# Gripping the strands of CcmA with a nanobody

An exposed β-strand poses a particular chemical problem. Its backbone offers hydrogen bonds to almost any partner that lines up correctly, so recognition also depends on fitting the side chains around it. On the cell shape determination protein CcmA from Rhodoferax, the site in question mixed greasy side chains with acidic ones, and a nanobody had to accommodate both.

The target sequence: MEITDCDTLFVEGLVEATMDARLMEIAEPGAFKGSAEVDLAEIRGQFDGDLTVREKLVIYSTGCVSGKIRYGKLVIEEGGQLGGDIQFGALHSAKSASADKRMLVAAG

The starting nanobody: QVQLQESGGGLVQPGGSLRLSCAASGSISSDDNMGWYRQVPGKERELVATIASGGGLVFADSARGRFTISRGNAKNTVYLQMNNLKPEDTAVYYCWSGEYIGSGEGTWGQGTQVTVSS

Co-folded model of the target and the binder:
Amino acid sequence: MEITDCDTLFVEGLVEATMDARLMEIAEPGAFKGSAEVDLAEIRGQFDGDLTVREKLVIYSTGCVSGKIRYGKLVIEEGGQLGGDIQFGALHSAKSASADKRMLVAAG
Amino acid sequence: QVQLQESGGGLVQPGGSLRLSCAASGSISSDDNMGWYRQVPGKERELVATIASGGGLVFADSARGRFTISRGNAKNTVYLQMNNLKPEDTAVYYCWSGEYIGSGEGTWGQGTQVTVSS
Repeated sequence: MEITDCDTLFVEGLVEATMDARLMEIAEPGAFKGSAEVDLAEIRGQFDGDLTVREKLVIYSTGCVSGKIRYGKLVIEEGGQLGGDIQFGALHSAKSASADKRMLVAAG
Repeated sequence: QVQLQESGGGLVQPGGSLRLSCAASGSISSDDNMGWYRQVPGKERELVATIASGGGLVFADSARGRFTISRGNAKNTVYLQMNNLKPEDTAVYYCWSGEYIGSGEGTWGQGTQVTVSS
């Protein structure tokens, strides 16, 4: 059937890897180095590398994200850090996500 | 080349505990992650927990708070402690090793059945 919201993957400690998931959360002590492509990311720790967040990237006050970063929506709490090669438009359709839902329903 | 052997599966009552073990034989890259996936009949194989070569952890939400992953001294053994087991945890549990978390690539064990009967 469908993939459930239980697909959230939590990162703690140092992880050097390539990750492909729906939801990713990096805990405060967590550090991810490498590549990740996800729908939604919540960053309280460190990310360094290539990050593509198709829908929404949330960087909390303790979060630090650097590298090649692409996002649909971006939310940064005061104190959160984001640096490097940053572009809106990984899914240039952040608002189109709801339009995509409308279009899928209308096509039916 | 590398072979993964699971043990510790079996039948357990709801609320019970099991500890799965996975031993790697042959060559394992020091950069590889090790961990556990599970497959419920009729569903895709899903990540349960992974421990990276550097000690970092990746957990599925369903595993947080109930399951604990740990690694043996030589990085060639990984354990999954499963507590407060529920019928929904009934699945074949596969040991996995690789660098691509969540992608399904890598080296797989043959699986060990965990059955939680209510």

Residues are numbered sequentially along each chain, rather than by an antibody scheme. All structures and binding changes described here came from computation, not experiment.

In the starting model, the nanobody's CDR2 and adjoining framework made backbone hydrogen bonds to target T8, F10, E12 and L14, while CDR3 did the same with T18 and D20. Each mutant was compared with the reference, meaning the best design up to that point.

## 1. N33H

N33H, in CDR1, was predicted to strengthen binding greatly. The asparagine had only grazed target E16 and A17, whereas histidine hydrogen-bonded to the E16 backbone and packed against A17. Its ring probably supplied both reach and a well-placed polar group. Elsewhere, nanobody E44 came up against target T4 and the like-charged E2. This mutant became the reference.

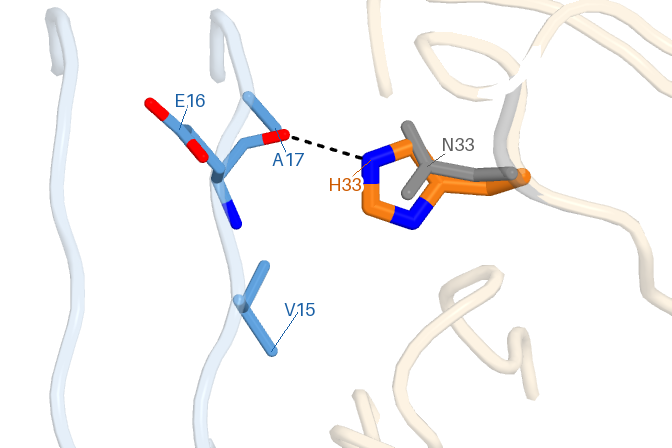
N33H beside target V15, E16 and A17, with the old side chain gray, the new one orange and target residues blue. In every panel, a dashed line is a polar contact in that particular model; the text counts only contacts that most of the models share.

## 2. F59Y

Adding a hydroxyl in CDR2 with F59Y was expected to reduce affinity. Both residues made the same backbone hydrogen bond to target F10, and the hydroxyl found no new partner on the target. The contacts did not explain the loss. F59 stayed.

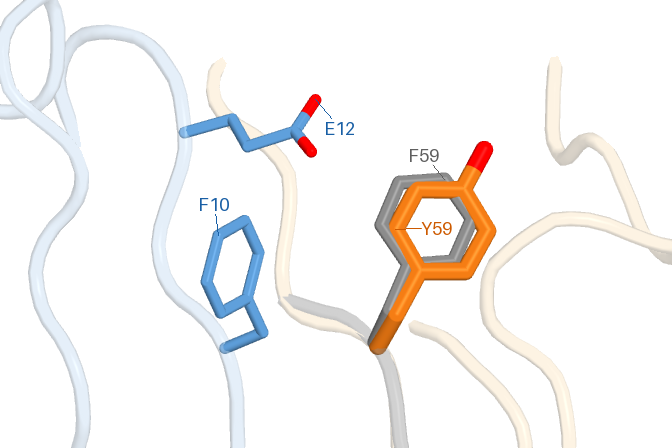
F59Y with target F10 and E12.

## 3. E99R

The CDR3 charge reversal E99R was predicted to stabilize the complex. In the reference, the glutamate merely brushed target A17 and T18; with arginine, the backbone bonded to T18, as it had in the starting model. No salt bridge appeared, though a positive charge may suit this acidic stretch.

Farther away, nanobody S62 gained a hydrogen bond to target D7, and nanobody D61 moved near that same acid. Nanobody E44 left target E2, and nanobody Y37 lost its packing against target I3. E99R joined N33H in the reference.

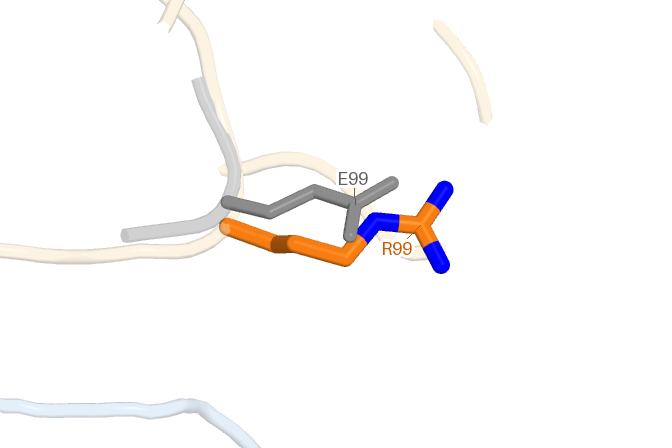
E99R, with no target residue near enough to be drawn.

## 4. I101W

I101W, also in CDR3, was predicted to bind far worse. The isoleucine had packed against target A17 and M19 while its backbone bonded to T18 and D20. With tryptophan, no reliable bound arrangement emerged, perhaps because the fused rings were too broad to fit with that pairing intact.

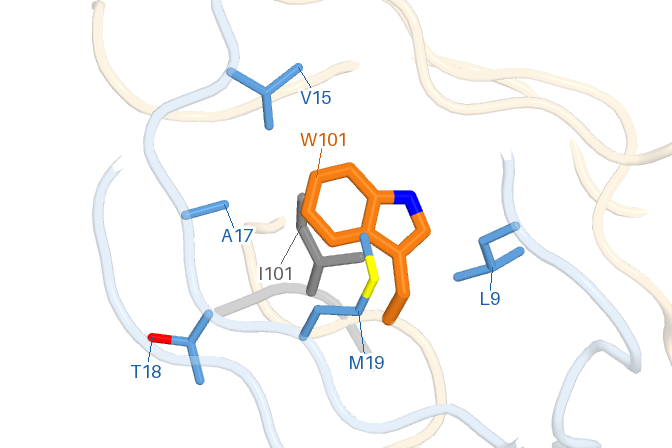
I101W with target L9, V15, A17, T18 and M19.

## 5. V58Y

A large drop in affinity was expected for V58Y in CDR2. Valine had nestled against target L9, V15 and M19, a hydrophobic cluster well suited to a compact branched side chain. The tyrosine mutant could not be docked with confidence, suggesting crowding.

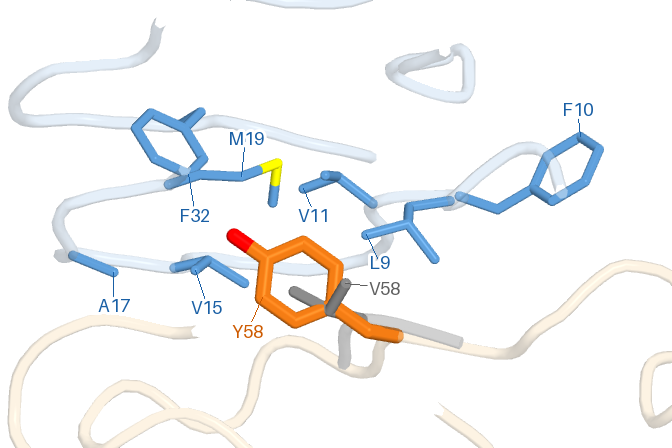
V58Y laid onto the reference pose, near target L9, V11, V15 and M19.

## 6. L57P

L57P was predicted to destabilize the complex severely. This CDR2 leucine had made a backbone hydrogen bond to target E12, and the mutant's placement was uncertain. Proline lacks an amide hydrogen and restricts the backbone, either of which could have upset strand pairing.

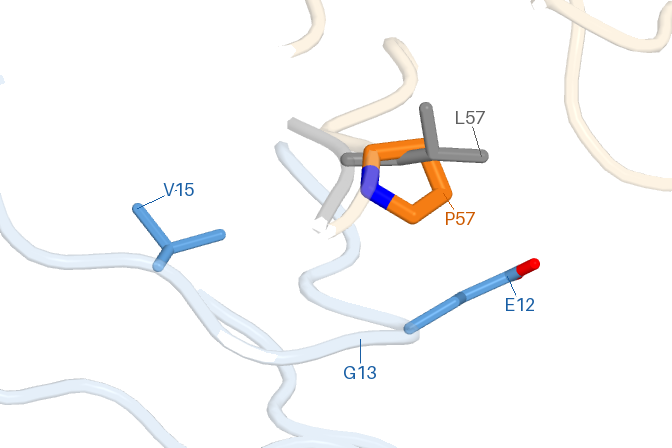
L57P with target E12, G13 and V15.

## 7. I101V

Trimming a single carbon with I101V was predicted to weaken binding sharply. The nanobody shifted on the target, and valine only skimmed T18, losing both the packing against A17 and M19 and the backbone bonds to T18 and D20. Isoleucine's extra reach may have helped hold CDR3 in register.

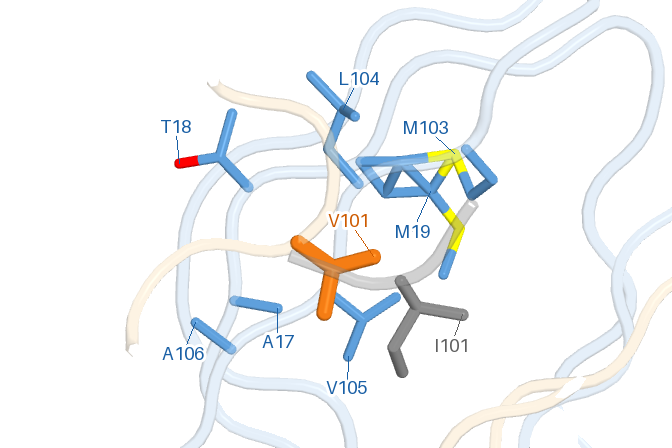
I101V with target A17, T18, M19 and M103 through A106.

## 8. V58F

V58F was expected to bind much worse. Where valine had fitted against target L9, V15 and M19, phenylalanine gave no trustworthy pose. Since this ring carries no hydroxyl, bulk was the likelier problem for both aromatic replacements.

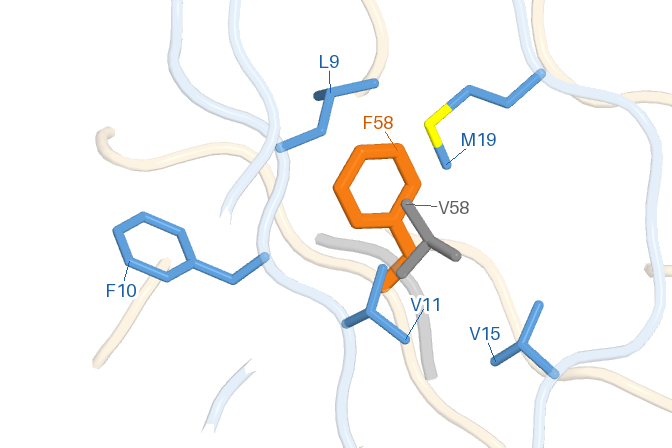
V58F overlaid on the reference pose, with target L9, V11, V15 and M19.

## 9. G56Y

With G56Y in CDR2, predicted binding weakened dramatically. The glycine had lain in light contact with target E12, G13, L14 and V15, and the tyrosine mutant had no convincing bound structure. Light contact need not mean spare room, because glycine can approach a surface more closely than other residues.

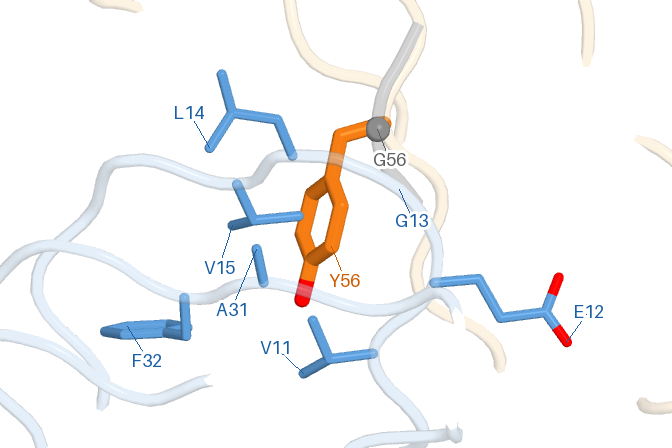
G56Y placed on the reference pose, near target E12 through V15 and A31.

## 10. G56H

G56H was expected to reduce affinity steeply. Histidine is smaller than tyrosine and can donate or accept hydrogen bonds, but no dependable pose replaced the glycine's glancing contact with target E12 through V15.

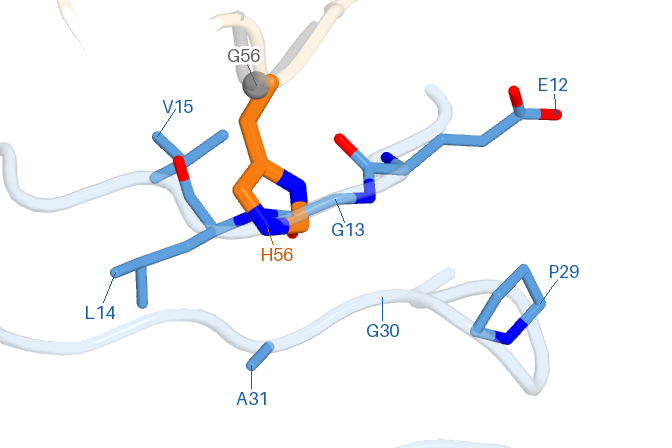
G56H laid onto the reference pose, with target E12 through V15 and P29 through A31.

## 11. G56L

The aliphatic substitution G56L was predicted to destabilize the complex greatly. Leucine might have complemented target L14 and V15, which glycine had grazed, yet the binding mode was again unresolved. Together, these mutants suggested that position 56 lacked room or needed a backbone shape that favors glycine.

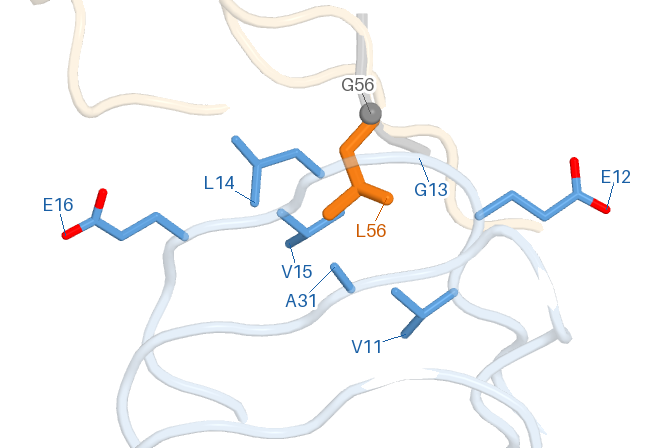
G56L overlaid on the reference pose, beside target V11 through E16 and A31.

## 12. I101Y

I101Y left predicted affinity essentially unchanged. Like isoleucine, tyrosine packed against target A17 and M19 and kept the backbone bonds to T18 and D20, so a single ring apparently fitted. However, nanobody H33 lost its packing against A17, and nanobody V58 lost M19. The reference retained I101.

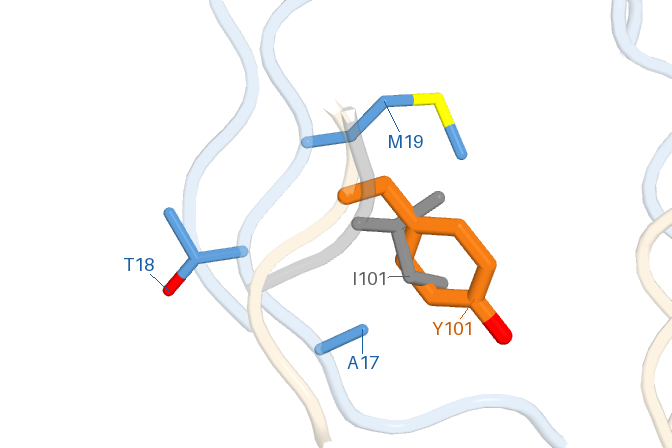
I101Y with target A17, T18 and M19.

## 13. I101R

I101R was predicted to weaken binding substantially. Despite the nearby target acid D20, the arginine mutant yielded no credible complex. A flexible, charged side chain was probably a poor substitute for isoleucine against nonpolar A17 and M19.

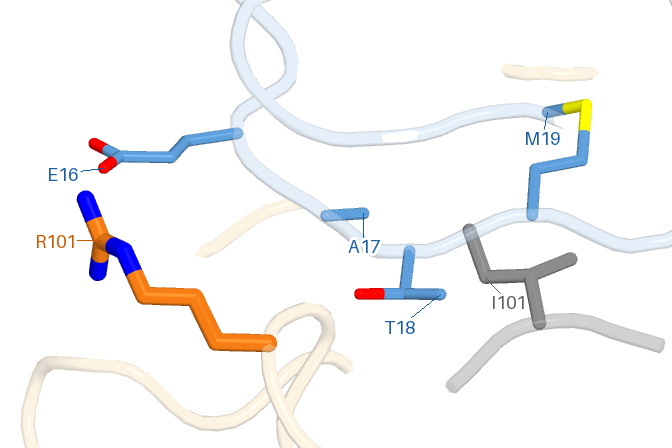
I101R placed on the reference pose, with target E16 through M19.

## 14. H33Y

For H33Y, the expected reduction in affinity was large. Tyrosine still hydrogen-bonded to the backbone of target E16, but lost histidine's packing against A17. The hydrogen bond alone appeared insufficient, and the smaller ring may have been better shaped to make both contacts.

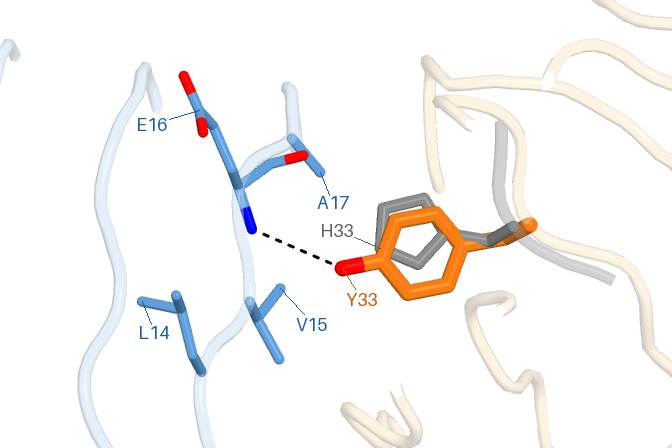
H33Y beside target L14 through A17.

## 15. I101G

Removing the side chain with I101G was predicted to destabilize the complex heavily, and no well-defined pose resulted. Glycine could in principle keep the backbone bonds to target T18 and D20, but they probably needed the support of packing against A17 and M19.

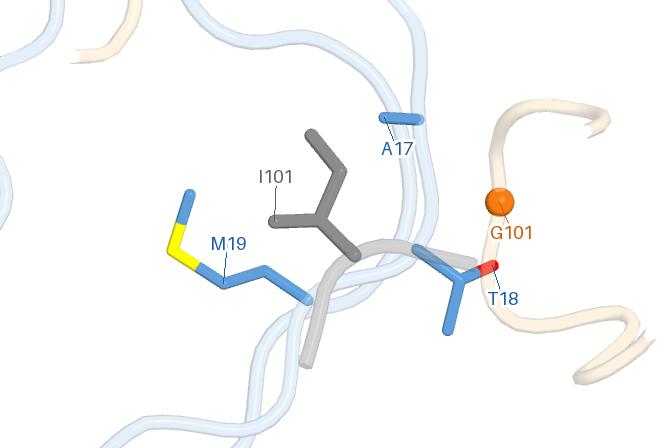
I101G laid onto the reference pose, with target A17, T18 and M19.

## 16. A52F

A52F, in CDR2, was predicted to bind far worse. Alanine had just brushed target L14, and the phenylalanine mutant could not be positioned reliably. The ring may have crowded the interface or distorted the loop.

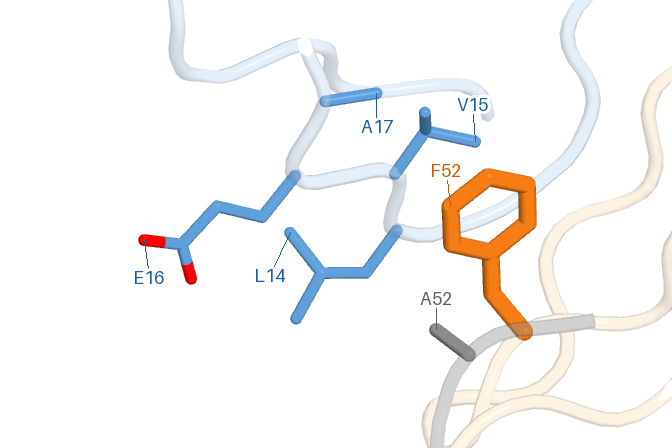
A52F with target L14 through A17.

## What the predictions favor at this site

The best design was N33H+E99R, with a confidently modelled interface and much stronger predicted binding than the starting nanobody.

Its sequence: QVQLQESGGGLVQPGGSLRLSCAASGSISSDDHMGWYRQVPGKERELVATIASGGGLVFADSARGRFTISRGNAKNTVYLQMNNLKPEDTAVYYCWSGRYIGSGEGTWGQGTQVTVSS

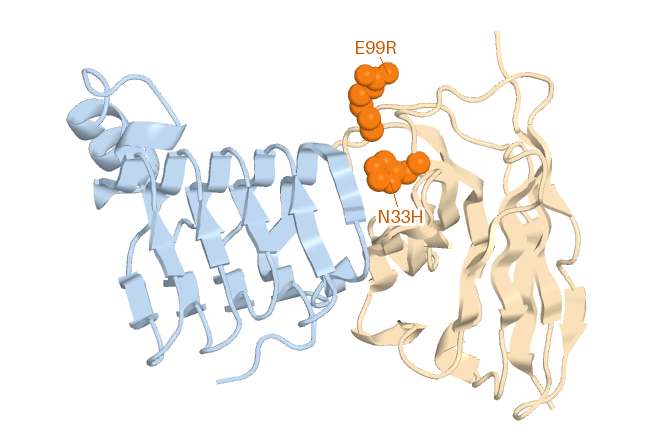
The final complex, with the target pale blue, the nanobody pale orange and the mutated side chains as orange spheres.

The predictions favored backbone pairing supported by closely fitted side chains. Nanobody L57, F59 and D61 paired with target E12, F10 and T8, while R99 and I101 paired with T18 and D20. Around these bonds, nanobody L47 packed against target L9, F59 and R64 against F10, and Y100 against T18.

Position 33 did best with histidine, which reached both the target's E16 backbone and A17. Position 58 favored compact valine against L9, V15 and M19. Position 101 needed enough hydrophobic reach to cover A17 and M19, which isoleucine and tyrosine provided. Arginine was preferred to glutamate at 99, and phenylalanine to tyrosine at 59, though the reasons were less clear.

The changes to avoid were bulk at 52, 56 or 58, proline at 57, tyrosine at 33, and shortened, charged or tryptophan-sized side chains at 101.